Side-chain substitutions in a minibinder against UPF0235 protein I862_03615

The target was UPF0235 protein I862_03615, from Alphaproteobacteria.

Target sequence: MPKNFLKISVKVSPQSKNDEVLEFLQDMDSRYFMRVRVKAPPQGGEANEAVIKLLSKYFDLAKSNIEIILGAASKQKVIRIVDFSDEIIVKKVQKNLFT

Starting minibinder sequence: SEFEARARAIARTIYRLIRRAFRRNEGDSDDRLEHLFELNRRLERAFRAGDEAELERVEREVEAMAQ

In silico complex, binder last:
């Protein structure tokens, strides 16, 4: 049983110039939203692998702790991460009025 | 304060629109999401600066996007 988990709604822009997290936001209801770009082409699994690798580095998490649970064939995905550092989440989330 | 309460209401609308854009996968959702995130950044800046006029401009743009 994991110590913690988060679901992140992720919009992916494939065929970009680099692999990069563009935005990471928490709303007032503790929902998480992320925009990413990856060099990999859309569909066929390459973009999904690039996103998992990118988030593994971004969150300092093993790839096995990152799972696409919805939208594997879509640019709009739901990704679950488990056993993450709360401190890293707080550091990476963009500041807003109420966080 | 009334200023803070107004800013909070605008933020709730922005987040609702972001959530909908992710859920519905609408046609030009990439440009819409980029604009919504930009409005959120403008909102935070206006709030921290106490800039009531900019807050009102952000509010009008958000309301237009909610139509």
């Amino acid at each position: 049983m994991p110590k913690n988990f988060l679901k992140i709604s992720v919009k992916v822009s494939p065929q970009s110039k680099n692999d990069e997290v563009l935005e990471f936001l928490q709303d007032m209801d503790s929902r998480y939203f992320m925009r990413v770009r990856v060099k990999a082409p859309p569909q066929g699994g390459e973009a999904n692998e690039a996103v998992i690798k990118l988030l593994s580095k971004y969150f300092d998490l093993a790839k096995s702790n990152i799972e696409i649970i919805l939208g594997a064939a879509s640019k709009q995905k739901v990704i679950r991460i488990v056993d993450f550092s709360d401190e890293i989440i707080v550091k990476k989330v963009q500041k807003n009025l109420f966080t | 304060s009334e200023f803070e309460a107004r800013a909070r209401a605008i933020a709730r609308t922005i987040y609702r629109l972001i959530r909908r854009a992710f859920r519905r996968n609408e046609g030009d959702s990439d440009d819409r999401l980029e604009h919504l995130f930009e409005l959120n950044r403008r909102l935070e800046r206006a709030f921290r600066a106490g800039d009531e006029a900019e807050l009102e401009r952000v509010e009008r743009e958000v309301e237009a996007m909610a139509q």

All structures and binding outcomes here came from computation, and none was measured.

Mutant 1. Phe37 to Ile had a clear predicted consequence: a large loss of binding. On the binder's second helix, Phe37 had rested against target Glu23, Leu25 and Arg35. With Ile, the complex could not be modelled reliably. A shorter, branched side chain probably could not replace a flat ring lying across these strand residues. The starting design was kept.

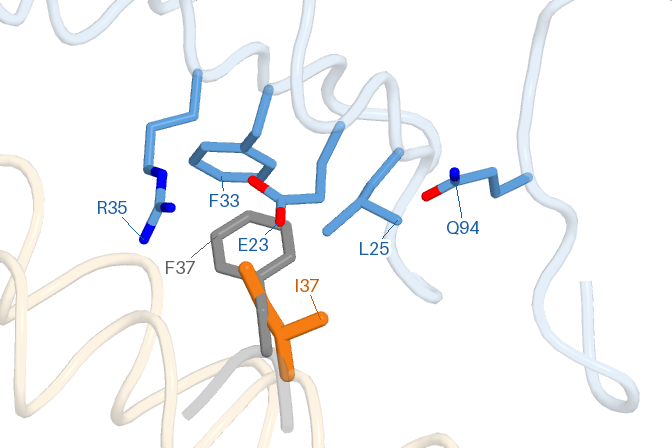
Phe37 to Ile near target Glu23, Leu25 and Arg35, with the old side chain gray, the new one orange and target residues blue. Dashes in these pictures mark polar contacts in a single prediction; only those that persist from model to model count as bonds in the text.

Mutant 2. Consider Phe22 to Leu, which was predicted to hurt binding. From the first helix, Phe22 had covered target Ser9, Val10, Lys11 and Phe33. The mutant had no dependable placement, which suggested that this patch needed the ring's breadth as well as its hydrophobicity. The starting design stayed.

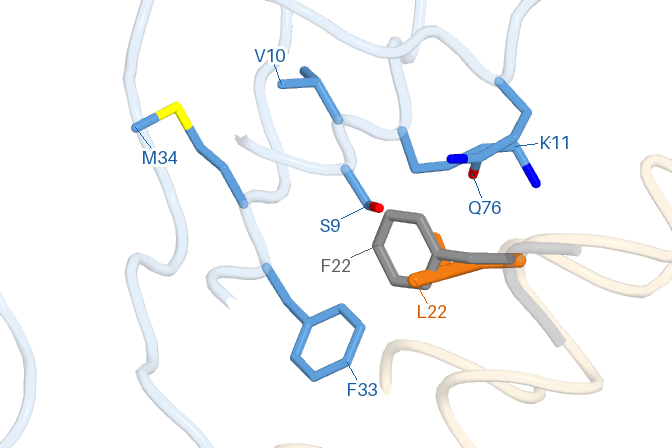
Phe22 to Leu beside target Ser9, Val10, Lys11 and Phe33.

Mutant 3. The mutant with Glu34 to Asp and Asn40 to His was predicted to bind far better and became the best design so far. On the second helix, Glu34 had only grazed target Arg35, whereas Asp34 formed salt bridges with both Arg35 and Lys11, the latter previously paired with binder Asp30. His40 settled against target Leu25, which Asn had scarcely reached. Binder Asn25 and Asp30 also gained hydrogen bonds to target Ser74 and Gln76, respectively. Either substitution, or both, could have produced the gain.

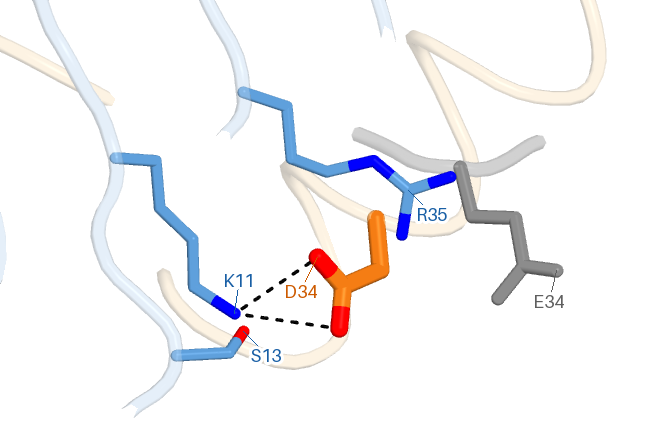
Glu34 to Asp with target Lys11, Ser13 and Arg35.

Mutant 4. Applied to the best design so far, Tyr15 to Asn and Glu26 to Asn strongly disfavored predicted binding. Tyr15, on the first helix, had lain against target Asp27 and Met28, while Glu26, in the binder's loop, only brushed target Gln76. No reliable complex emerged, and the pair was discarded. Losing the aromatic ring seemed the likelier cause, though this mutant could not separate the two.

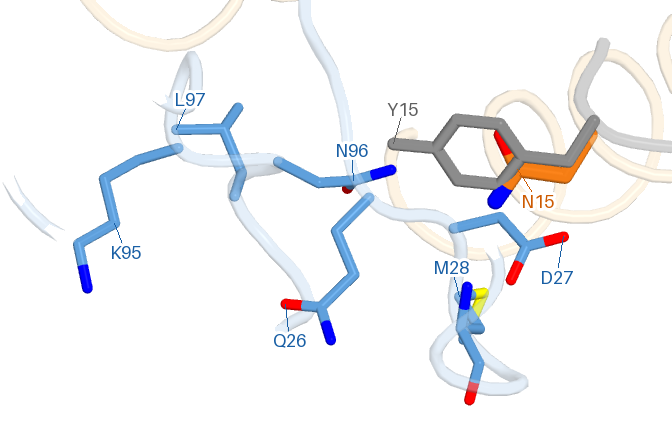
Tyr15 to Asn near target Gln26, Asp27 and Met28.

Mutant 5. According to the prediction, Arg48 to Gln left the binder about as good at holding the target. Arg48, on the second helix, had no lasting target contact. Gln reached target Leu97, but this peripheral contact apparently added little, and Arg was retained.

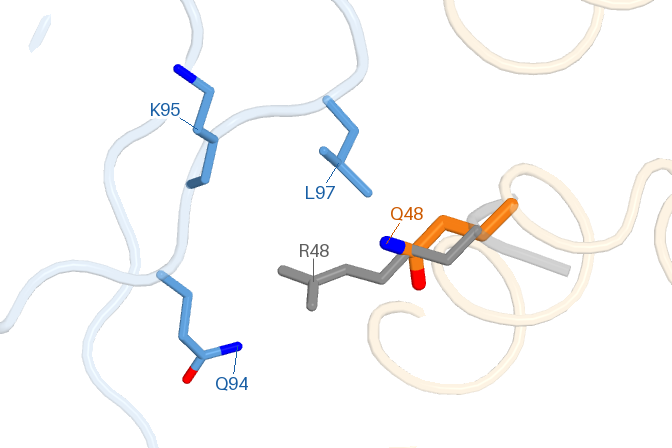
Arg48 to Gln near target Gln94, Lys95 and Leu97.

Mutant 6. For Asn25 to Gly with Phe37 to Ile, the computed consequence was a large loss. Gly removed the binder loop's hydrogen bond to target Ser74. Ile37 still touched target Glu23 and Leu25 but lost Phe33, Met34 and Arg35. That smaller footprint agreed with mutant 1, although Gly may have contributed too. Neither was kept.

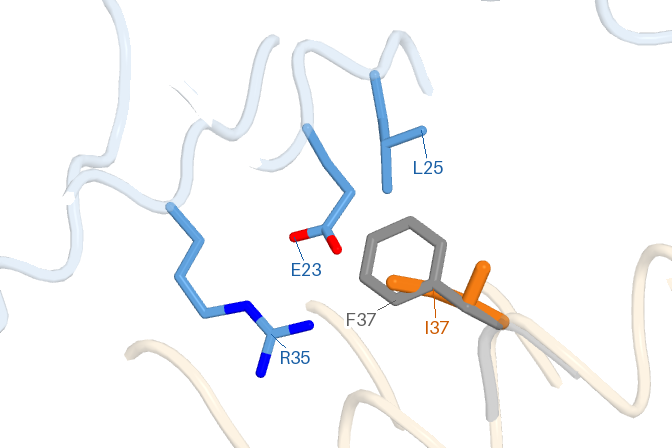
Phe37 to Ile with target Glu23, Leu25 and Arg35, the old binder laid onto the new pose.

Mutant 7. Next came Arg19 to Asn with Ala21 to Tyr, both on the first helix, which hurt predicted binding. Asn19 still lay against target Arg31 and Phe33 but lacked Arg's salt bridge to target Asp27. Tyr21, like Ala, hardly reached target Gln76. The lost charge pair was a plausible cause, and both substitutions were set aside.

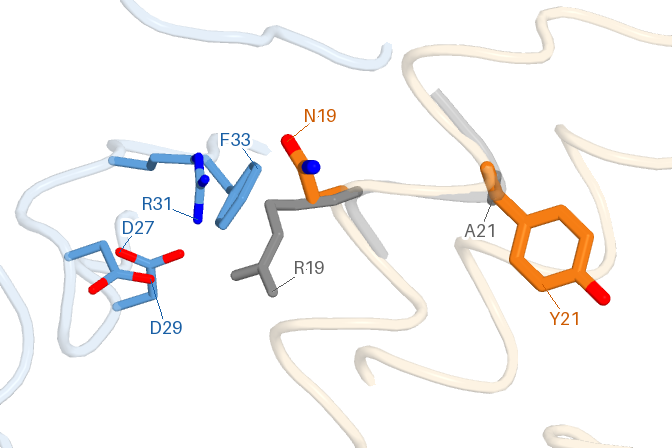
Arg19 to Asn and Ala21 to Tyr, with target Asp27, Arg31 and Phe33.

Mutant 8. The Phe37 to Trp mutant was expected to bind far worse and was dropped. Trp kept target Glu23, Leu25 and Arg35 but lost Phe33 and Met34, and binder His40 came away from target Leu25. Since Ile had also fared badly, this site seemed to favor Phe's particular shape.

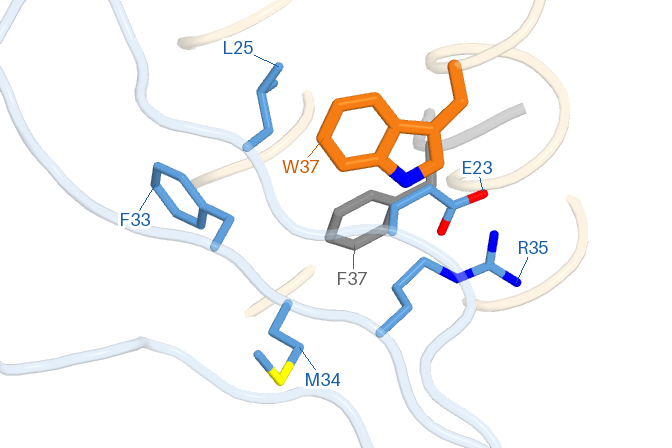
Phe37 to Trp among target Glu23, Leu25, Phe33, Met34 and Arg35.

Mutant 9. Introducing Arg41 to Tyr and Glu44 to Pro sharply disfavored binding in the model. Tyr gave up the salt bridge to target Glu23 and found no stable partner. Pro44 still touched target Leu97, but proline lacks a backbone NH and may have distorted the second helix. Distant hydrogen bonds to target Ser74 and Gln76 also disappeared. The pair was rejected.

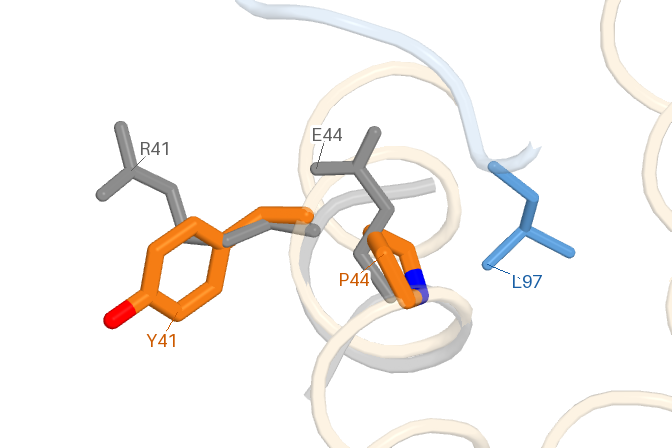
Arg41 to Tyr and Glu44 to Pro with target Leu97, the old binder laid onto the new pose.

Mutant 10. By the prediction, Glu44 to Lys made the binder worse at holding the target. Both side chains leaned on target Leu97, so the contacts did not explain the decline. Glu44 stayed.

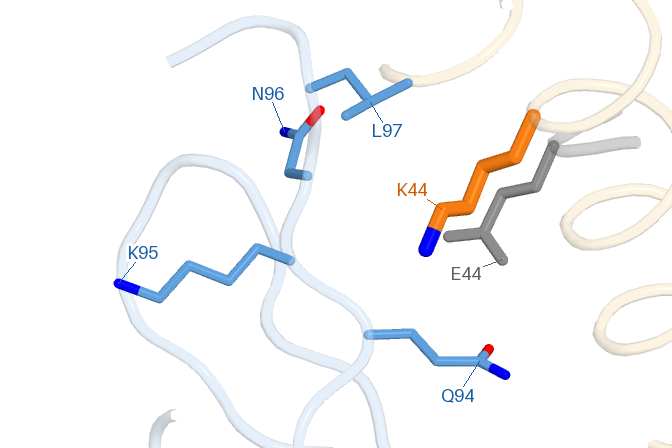
Glu44 to Lys beside target Gln94, Lys95, Asn96 and Leu97.

Mutant 11. Tyr15 to Phe with Glu44 to Arg made no appreciable difference to predicted binding. Phe15 kept target Asp27 and Met28 and added Leu25, Gln26 and Phe33. Arg44 exchanged target Leu97 for Lys95, hydrogen-bonding to its backbone. The Tyr hydroxyl looked dispensable, although opposing effects could have cancelled. Neither substitution was carried forward.

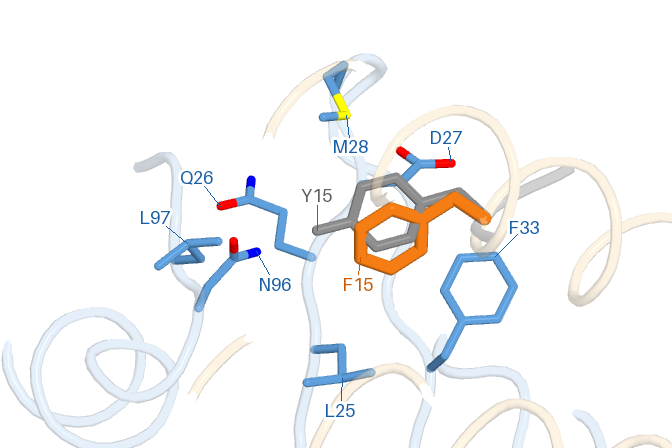
Tyr15 to Phe with target Leu25, Gln26, Asp27, Met28 and Phe33.

Mutant 12. Now take Arg12 to Glu with Leu43 to Arg, which hurt predicted binding badly. On the first helix, Glu12 touched target Met28 as Arg had. Leu43 had no persistent target contact, and Arg43 merely skimmed target Leu97. These contacts left the loss unexplained, though an acid near target Asp27 and Asp29 might have been repelled. Both were discarded.

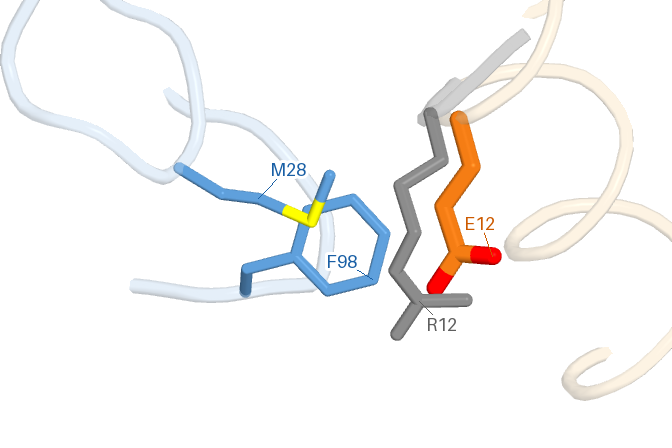
Arg12 to Glu near target Met28 and Phe98.

Mutant 13. The Asp34 to Ser mutant was predicted to bind worse and was not kept. Small, neutral Ser lost both salt bridges, to target Lys11 and Arg35, and binder Asn25 let go of target Ser74. This single substitution supported a role for the charge at position 34, without settling what His40 had contributed in mutant 3.

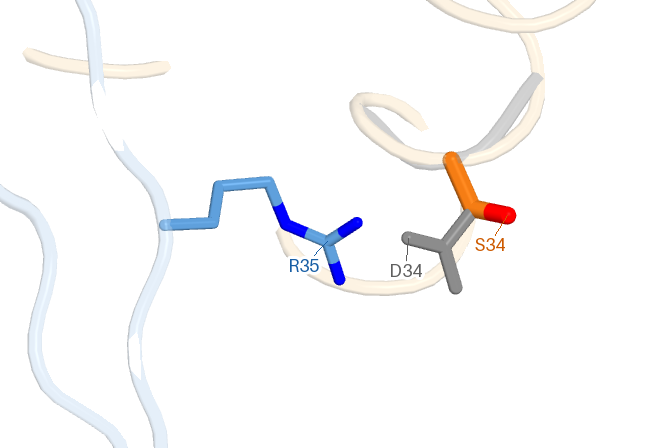
Asp34 to Ser with target Arg35, the old binder laid onto the new pose.

Mutant 14. On the best design so far, Phe22 to Tyr strongly disfavored computed binding. Tyr gained a hydrogen bond to the backbone of target Met34 but lost target Lys11 and Gln76, while binder Phe37 lost its own contact with Met34. Accommodating the hydroxyl probably shifted the ring. Together with the Leu result, this suggested a close fit for Phe, which stayed.

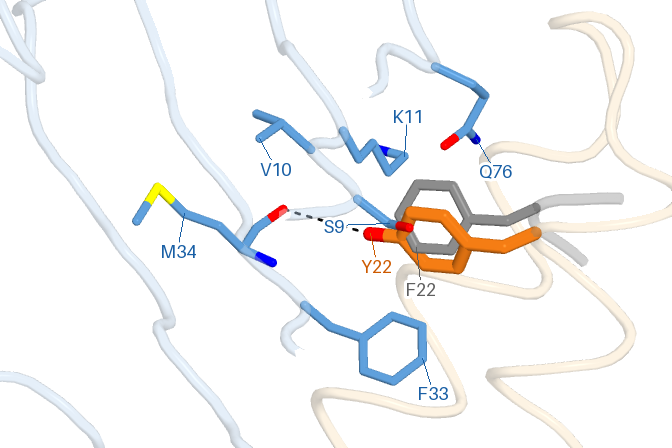
Phe22 to Tyr among target Ser9, Val10, Lys11, Phe33, Met34 and Gln76.

Mutant 15. According to the prediction, Arg19 to Gln made the binder much worse at holding the target. Like Asn earlier, Gln preserved the packing against target Arg31 and Phe33 but lost the salt bridge to Asp27. That bridge apparently outweighed any repulsion between binder Arg19 and target Arg31. Arg was retained.

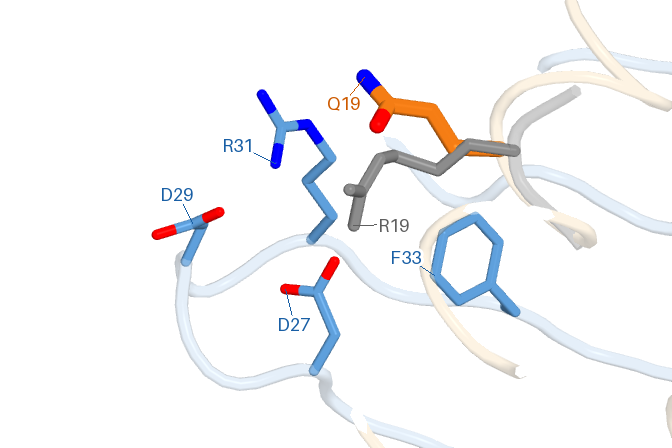
Arg19 to Gln with target Asp27, Asp29, Arg31 and Phe33.

Mutant 16. For Glu26 to Asn alone, the predicted consequence was a gain, giving a new best design so far. Where Glu had only brushed target Gln76, Asn26 hydrogen-bonded to it through its own backbone. Binder Ser29 also bonded to Gln76, and binder Glu38 paired with target Arg35. Asn may have favored a better loop conformation. The result also pointed to Tyr15 to Asn as the cause of the loss in mutant 4.

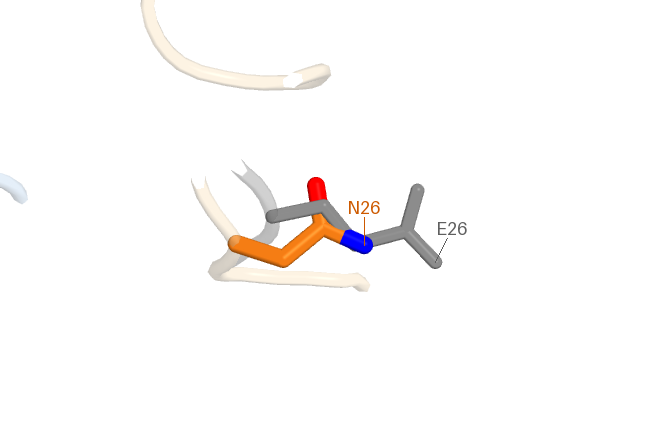
Glu26 to Asn, with no target residue near enough to be drawn.

Mutant 17. Consider Arg12 to Lys with Arg41 to Phe, a pair that hurt predicted binding and was dropped. Lys12 left target Met28 for a salt bridge with Asp29. Phe41 lay against target Glu23, Leu25 and Arg35, but lost Arg's salt bridge to Glu23 and hydrogen bond to the Leu22 backbone. The binder also docked differently, so neither substitution could be singled out.

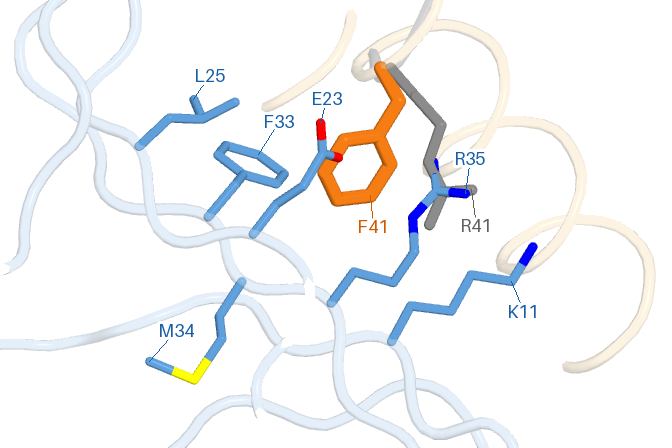
Arg41 to Phe with target Glu23, Leu25 and Arg35, the old binder laid onto the new pose.

Mutant 18. The Glu38 to Asp mutant was predicted to bind better and was kept. On the second helix, Asp preserved the salt bridge to target Arg35, despite lying near the like-charged target Glu23. The contacts did not explain the gain, although a shorter side chain may lose less freedom on pairing.

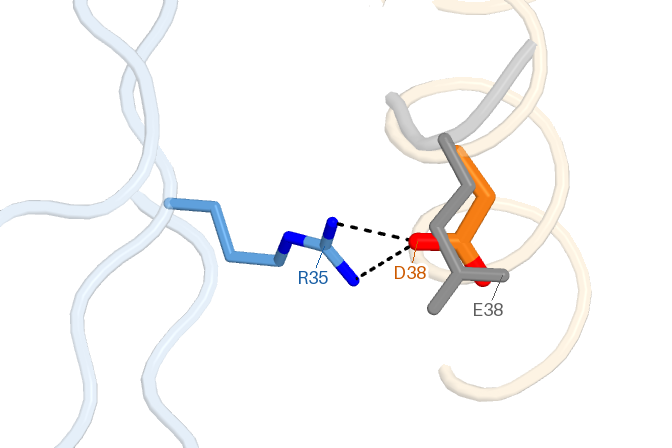
Glu38 to Asp beside target Arg35.

Mutant 18 was the best design overall, with far better predicted binding than the start and a confidently modelled interface. It carried Glu26 to Asn, Glu34 to Asp, Glu38 to Asp and Asn40 to His.

Final sequence: SEFEARARAIARTIYRLIRRAFRRNNGDSDDRLDHLFDLHRRLERAFRAGDEAELERVEREVEAMAQ

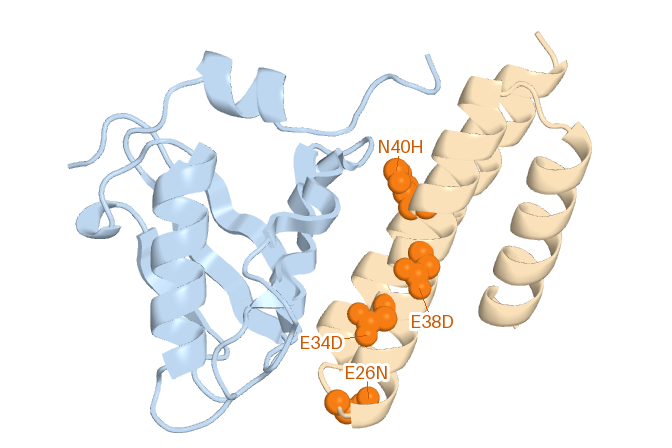
The final complex, with the target pale blue, the binder pale orange and side chains that differ from the start as orange spheres.

For this target, the predictions favored Phe at binder positions 22 and 37, covering the strands around target Val10, Leu25 and Phe33, and an aromatic ring at 15 against target Met28. Around them, they favored complementary charges: Arg19 for target Asp27, Asp34 for Lys11 and Arg35, Asp38 for Arg35, and probably Arg41 for Glu23. Asn26 suited the loop beside target Gln76. His40 against target Leu25 and Asn25 bonded to target Ser74 belonged to the best design, but neither was tested alone.

The predictions argued against smaller or larger replacements for either Phe, neutral residues at 19 or 34, Lys at 44, and probably Pro within the second helix. Extra contacts were not enough in themselves, since several mutants gained some without any improvement in predicted binding.